User: How does this starting nanobody sit on its target, a GxxExxY protein from candidate division Zixibacteria?

Target: MTIKELQDQIVEAALEVHKNMGLGFPESAYTQALAYELDLRKIEYERKKNIKLSYKGSVAGEYTLEFVVKNSIIVMLKSGESINDTDESKMRGFLKATKLNLGMIMDFGKEVLEIKNVTR

Starting binder: EVQLLESGGGEVQPGGSLRLSCAASGFTFSFYTSSWYRQAPGKQREWVSEITRSGSINYAESVKGRFTISRDNAKNTLYLQMSSLRAEDTAVYYCAKYLFDLSDTLGLHWGQGTLVTVKP

Here is the predicted structure of the unmutated complex.
Amino acid sequence: MTIKELQDQIVEAALEVHKNMGLGFPESAYTQALAYELDLRKIEYERKKNIKLSYKGSVAGEYTLEFVVKNSIIVMLKSGESINDTDESKMRGFLKATKLNLGMIMDFGKEVLEIKNVTR
Amino acid sequence: EVQLLESGGGEVQPGGSLRLSCAASGFTFSFYTSSWYRQAPGKQREWVSEITRSGSINYAESVKGRFTISRDNAKNTLYLQMSSLRAEDTAVYYCAKYLFDLSDTLGLHWGQGTLVTVKP
Repeated sequence: MTIKELQDQIVEAALEVHKNMGLGFPESAYTQALAYELDLRKIEYERKKNIKLSYKGSVAGEYTLEFVVKNSIIVMLKSGESINDTDESKMRGFLKATKLNLGMIMDFGKEVLEIKNVTR
Repeated sequence: EVQLLESGGGEVQPGGSLRLSCAASGFTFSFYTSSWYRQAPGKQREWVSEITRSGSINYAESVKGRFTISRDNAKNTLYLQMSSLRAEDTAVYYCAKYLFDLSDTLGLHWGQGTLVTVKP
């Protein structure tokens, strides 16, 4: 499976979640629903992956990634806030720290699902 | 720029048939969920049918068994075959497609619509 094919499958799963859940739920509800949809589609993923940001051997920060799909794509969810430059910059940092090349930021809180792709 | 152009509308007697087409131009991106919506005079726009990128098909209960959605990926064209038409099917029909724009953001794009009139 190519990265493009995997990205397309993740988009379709997210569209299904958005359609069936509707609006007004906390981010954690969309996160659980997306996990269930990925399971139904037999798409492997890791939840709550802890990463450490290092500077000269010291830990500069720790972060938890909600989804890393097939060790290839980082997925970050939002519920009602617009996707902004801060989100994109944070995703680029995660991509650098994990040595991955593609992240997807998803906003489930609006009537039209919005997804922004971010590359390293 | 993305352009979606619906065609195939017209006047028809009750029980008649029409085939609507929606041509997409200006992009080489993969298409995701594609939908038909309709809006009768004085009514809210309502969902009619969808076909996902993977080919899953859903219909609104009011048209199930009478309408058939399909697509031709080589022509970037979505179809709606309507049969057993009733006066209540009178509406402007719109296609809508999820597409990635030039800023790598997924969004829903709409056509201008085509009028279907079923005479009483």

Advisor: The binder's CDR3 runs along a target strand, pairing backbones with Ile115 and Asn117. Its CDR1 and CDR2 face a target helix bearing Asp8, Val11, Glu12 and Lys19. Numbering is sequential along each chain, not an antibody scheme. All structures and binding effects here are computed predictions, not laboratory measurements.

User: Binder Asp104 pairs backbones with target Asn117 and rests against it. Is D104G predicted to strengthen or weaken binding?

Advisor: It is predicted to weaken it greatly, so the starting design remains the incumbent. No reliable pose emerges. Glycine can make the same backbone bond, but its flexibility probably loosens the loop.

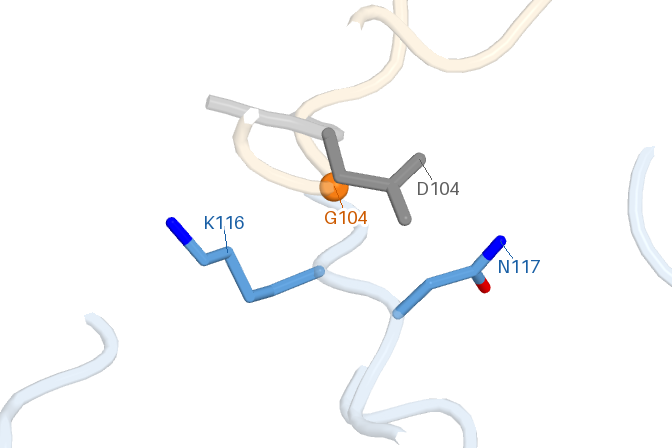
D104G near target Lys116 and Asn117, with the old side chain gray, the new residue orange and target residues blue. These views use one predicted model apiece and draw its polar contacts as dashes; the text goes by what most predictions agree on, which may be fewer bonds.

User: Binder Tyr32 hydrogen-bonds to target Asp8 and lies against it and Val11. Tighter or looser after Y32K?

Advisor: Looser, by prediction, with the binder's placement uncertain. Lysine could pair with Asp8, but that apparently does not replace an aromatic ring covering Val11.

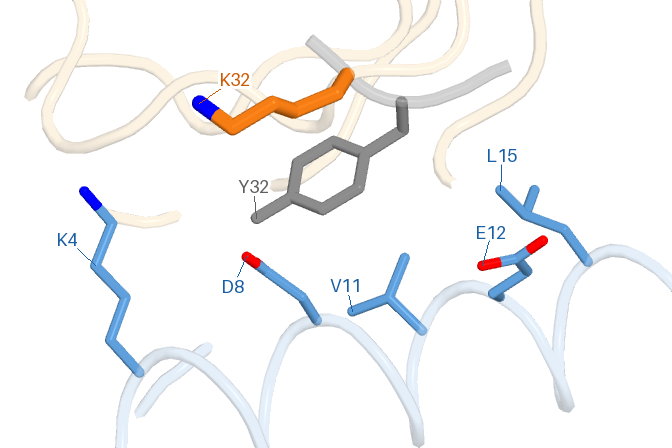
Y32K beside target Asp8 and Val11.

User: The backbone of binder Ser103 hydrogen-bonds to target Lys116. Does S103D weaken the interaction?

Advisor: Yes, the predicted interaction weakens sharply, and the mutant finds no dependable pose. An acid near lysine looks attractive, but aspartate may disturb the local loop shape.

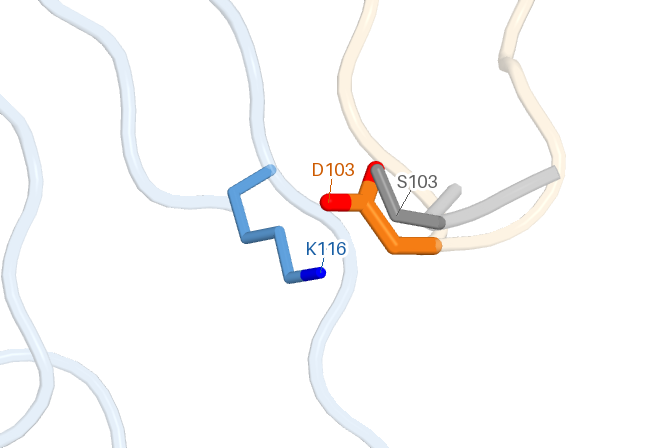
S103D beside target Lys116.

User: Binder Thr105 leans on target Glu114. Should T105S strengthen or weaken binding?

Advisor: It is predicted to weaken it substantially, leaving the docking unresolved. Serine keeps the hydroxyl but lacks a methyl group, which may supply packing and favor an extended backbone.

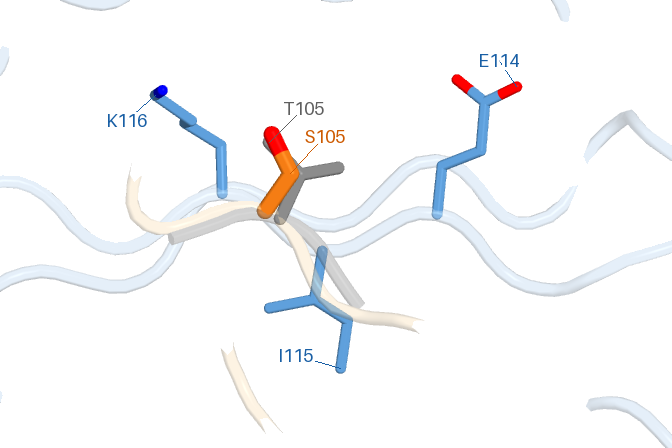
T105S by target Glu114, Ile115 and Lys116.

User: And with T105L at that same contact with target Glu114, tighter or looser?

Advisor: Much looser in the prediction, again without a trustworthy pose. Since both smaller and greasier replacements lose, threonine's compact, beta-branched shape may be what suits this strand.

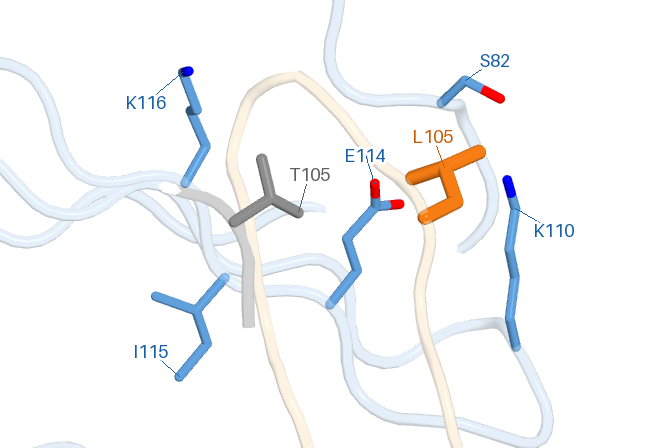
T105L laid onto the incumbent's pose, near target Glu114, Ile115 and Lys116.

User: Binder Tyr98 covers target Leu15 and Val112. Does Y98I weaken the interaction?

Advisor: Yes, computed binding falls steeply, and no clear arrangement appears. Isoleucine is hydrophobic but probably too short to bridge these residues.

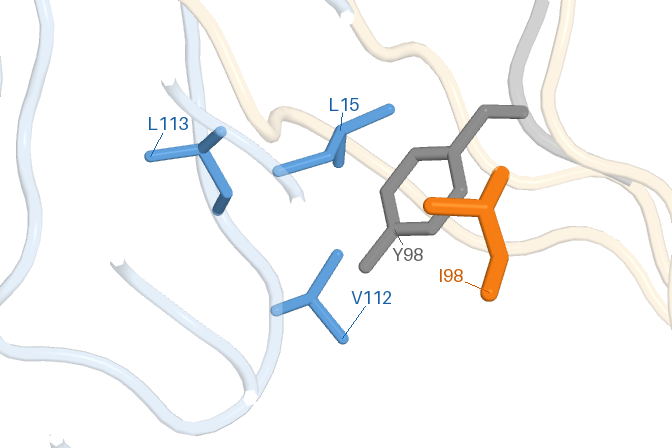
Y98I laid onto the incumbent's pose, near target Leu15, Val112 and Leu113.

User: Back at binder Ser103, with its backbone bond to target Lys116, is S103R expected to strengthen or weaken binding?

Advisor: It is expected to weaken it severely, with no convincing pose. Arginine might repel Lys116, but aspartate also loses, suggesting a need for a small, neutral residue.

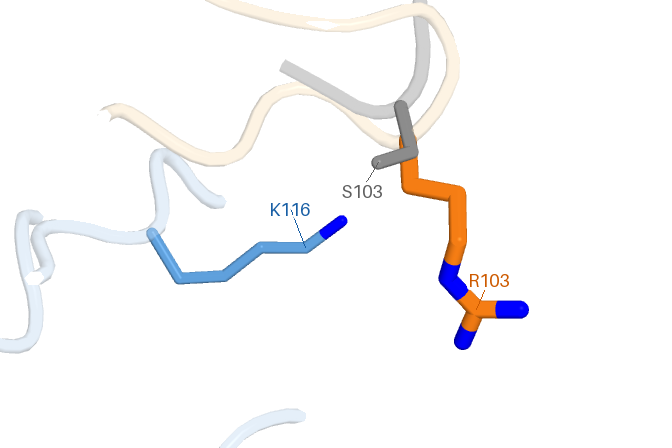
S103R beside target Lys116.

User: Binder Glu50 forms a salt bridge with target Lys19. Tighter or looser after E50Q?

Advisor: Far looser, as modelled, and the complex becomes uncertain. Glutamine is similar in size but neutral, so the charge pairing probably matters.

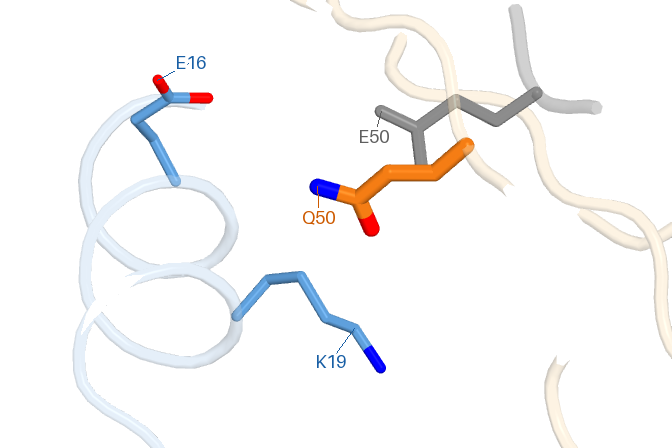
E50Q near target Glu16 and Lys19.

User: Y98W enlarges the binder ring lying on target Leu15 and Val112. Does it weaken the interaction?

Advisor: Yes, predicted binding is much weaker, with no well-defined placement. Tryptophan may be too bulky, and like isoleucine it lacks tyrosine's hydroxyl.

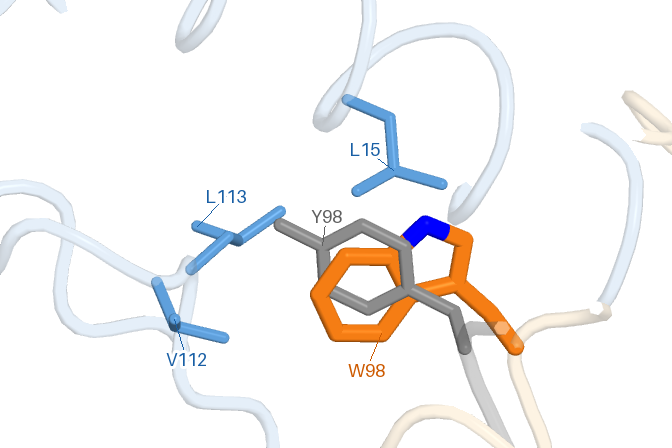
Y98W near target Leu15, Val112 and Leu113.

User: Y32E replaces the binder tyrosine touching target Asp8 and Val11. Is binding predicted to strengthen or weaken?

Advisor: It is predicted to weaken greatly, and the pose is unreliable. Both charged replacements sacrifice the ring, and glutamate probably adds repulsion from Asp8 and nearby target Glu12.

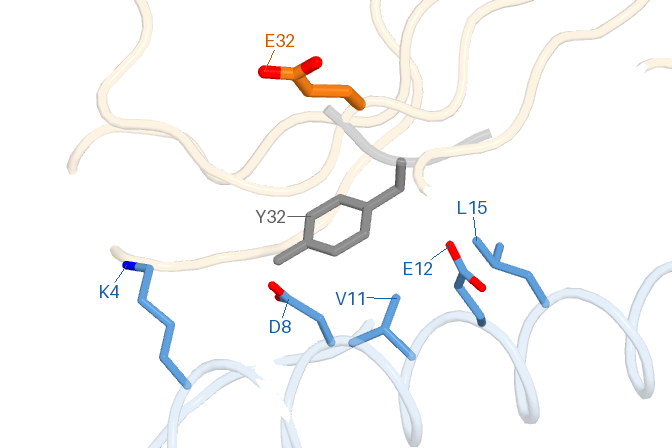
Y32E near target Asp8, Val11 and Glu12.

User: Binder Arg53 lies against target Asp8 and Glu12, with a salt bridge to the former and a backbone hydrogen bond to the latter. Tighter or looser after R53L?

Advisor: Tighter, by prediction, and this mutant becomes the incumbent. Leucine gives up the salt bridge but keeps the packing and backbone bond. Elsewhere, binder Ser30 gains a hydrogen bond to target Lys4, while binder Tyr98 now touches target Leu113 and hydrogen-bonds to its backbone. A shorter, less flexible side chain may let the whole face settle better.

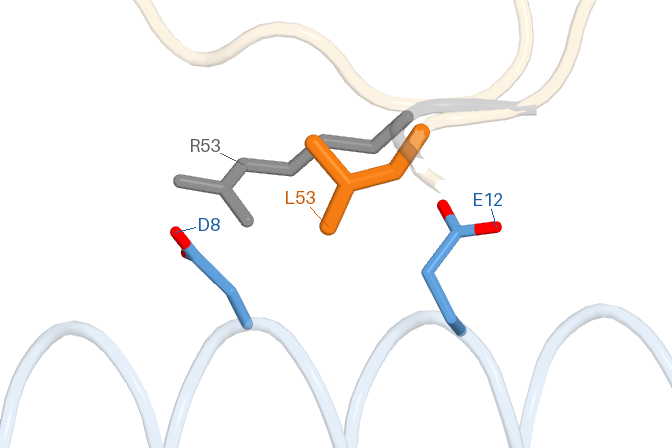
R53L against target Asp8 and Glu12.

User: In this incumbent, binder Leu106 contacts target Val11 and Ile115, pairing backbones with the latter. Does L106E weaken the interaction?

Advisor: Yes, modelled binding drops heavily, and no credible pose remains. Burying a charge among these hydrophobic residues is probably costly.

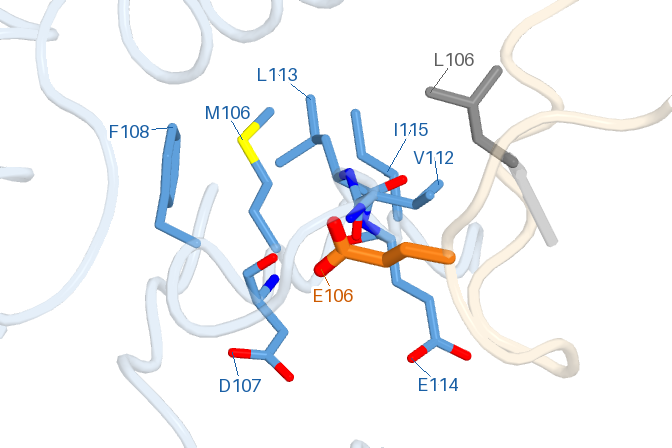
L106E laid onto the incumbent's pose, near target Leu113, Glu114 and Ile115.

User: L106F puts a ring at that contact with target Val11 and Ile115. Should it strengthen or weaken binding?

Advisor: It is predicted to weaken it greatly. Phenylalanine keeps leucine's contacts and also reaches target Leu15 and Leu113. However, binder Asp104 loses its backbone pairing with target Asn117, and binder Thr105 leaves target Glu114. The extra bulk seems to pry the loop off the strand.

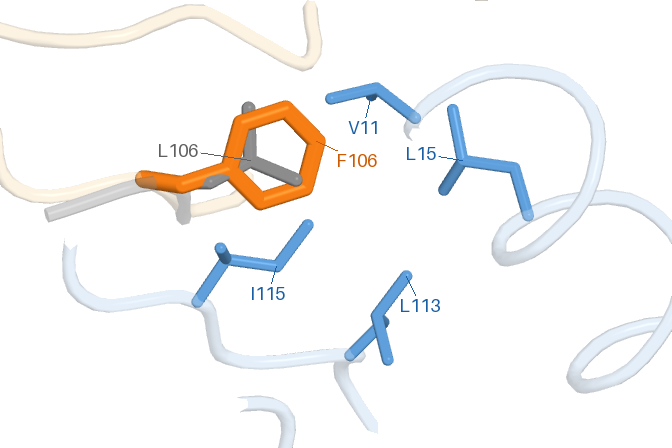
L106F among target Val11, Leu15, Leu113 and Ile115.

User: Binder Ser30 hydrogen-bonds to target Lys4. Tighter or looser after S30T?

Advisor: Tighter in the prediction, so S30T joins R53L in the incumbent. Threonine makes the same bond, and the contacts do not explain the gain.

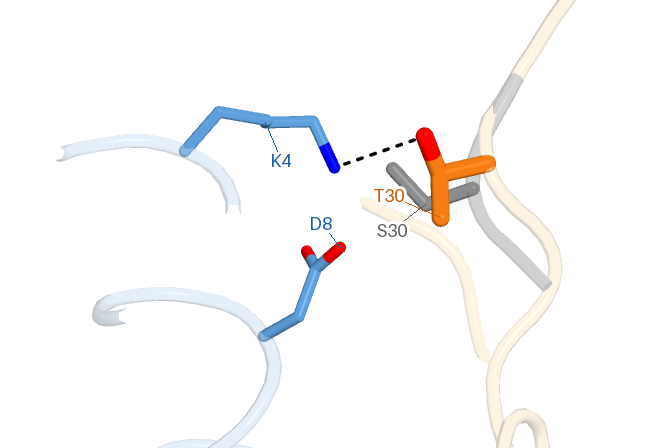
S30T near target Lys4 and Asp8.

User: Binder Thr33 only grazes target Leu15. Does T33S weaken the interaction?

Advisor: No, the predicted interaction tightens, and this mutation is kept too. Ser33 has no persistent target contact. Binder Asp104 gains a hydrogen bond to target Asn117 and binder Leu106 reaches target Leu113, although binder Leu53 loses its backbone bond to target Glu12. Removing a methyl may allow a shift that seats CDR3 better.

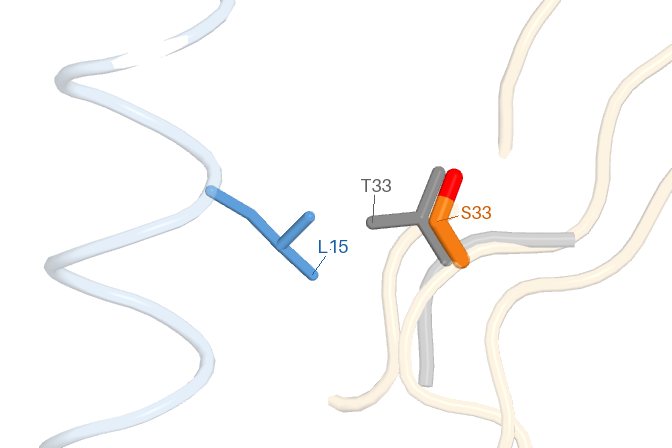
T33S near target Leu15.

User: Binder Phe100 now nestles against target Val11, Ile115 and Asn117. Is F100H predicted to strengthen or weaken binding?

Advisor: It is predicted to weaken it by a wide margin, so the incumbent stands. Histidine hydrogen-bonds to Asn117, and binder Tyr32 gains a bond to target Lys4, but the phenylalanine's packing disappears. Polar bonds apparently cannot repay that lost hydrophobic burial.

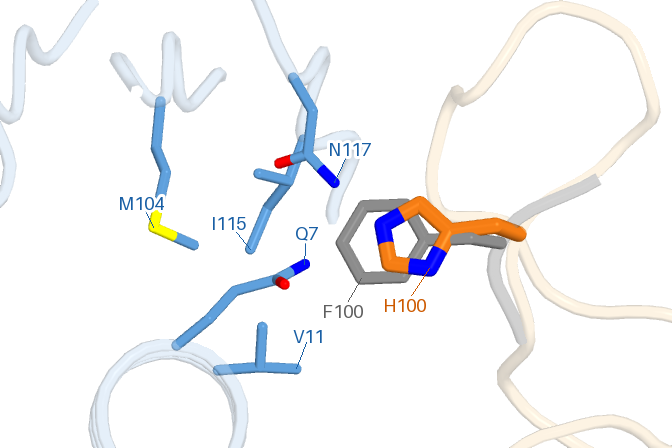
F100H near target Val11, Ile115 and Asn117.

User: Which design comes out best, and what does this target want?

Advisor: The best is S30T/T33S/R53L, predicted to bind far better than the start.

Final binder: EVQLLESGGGEVQPGGSLRLSCAASGFTFTFYSSSWYRQAPGKQREWVSEITLSGSINYAESVKGRFTISRDNAKNTLYLQMSSLRAEDTAVYYCAKYLFDLSDTLGLHWGQGTLVTVKP

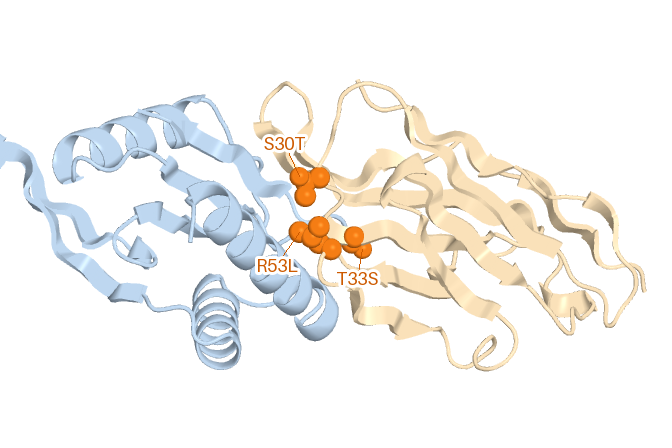
The final complex, with the target pale blue, the binder pale orange and side chains changed from the start as orange spheres.

The predictions favor a closely fitted hydrophobic center: binder Tyr98 over target Leu15, Val112 and Leu113, and binder Phe100 and Leu106 against target Val11 and Ile115. They also favor keeping CDR3 aligned with the target strand, through the binder's small Ser103, Asp104 and beta-branched Thr105.

Along the helix, they favor aromatic binder Tyr32 at target Asp8 and Val11, and negatively charged binder Glu50 opposite target Lys19. In the combination tested, the binder also does better with leucine than arginine at 53, threonine at 30 bonding to target Lys4, and the smaller serine at 33.

They disfavor charge at binder positions 32, 103 and 106, glycine at 104, a neutralized 50, a polar ring at 100, and resized side chains at 98, 105 or 106. Extra contacts are no guarantee of better predicted binding when they come at the expense of backbone pairing or hydrophobic packing.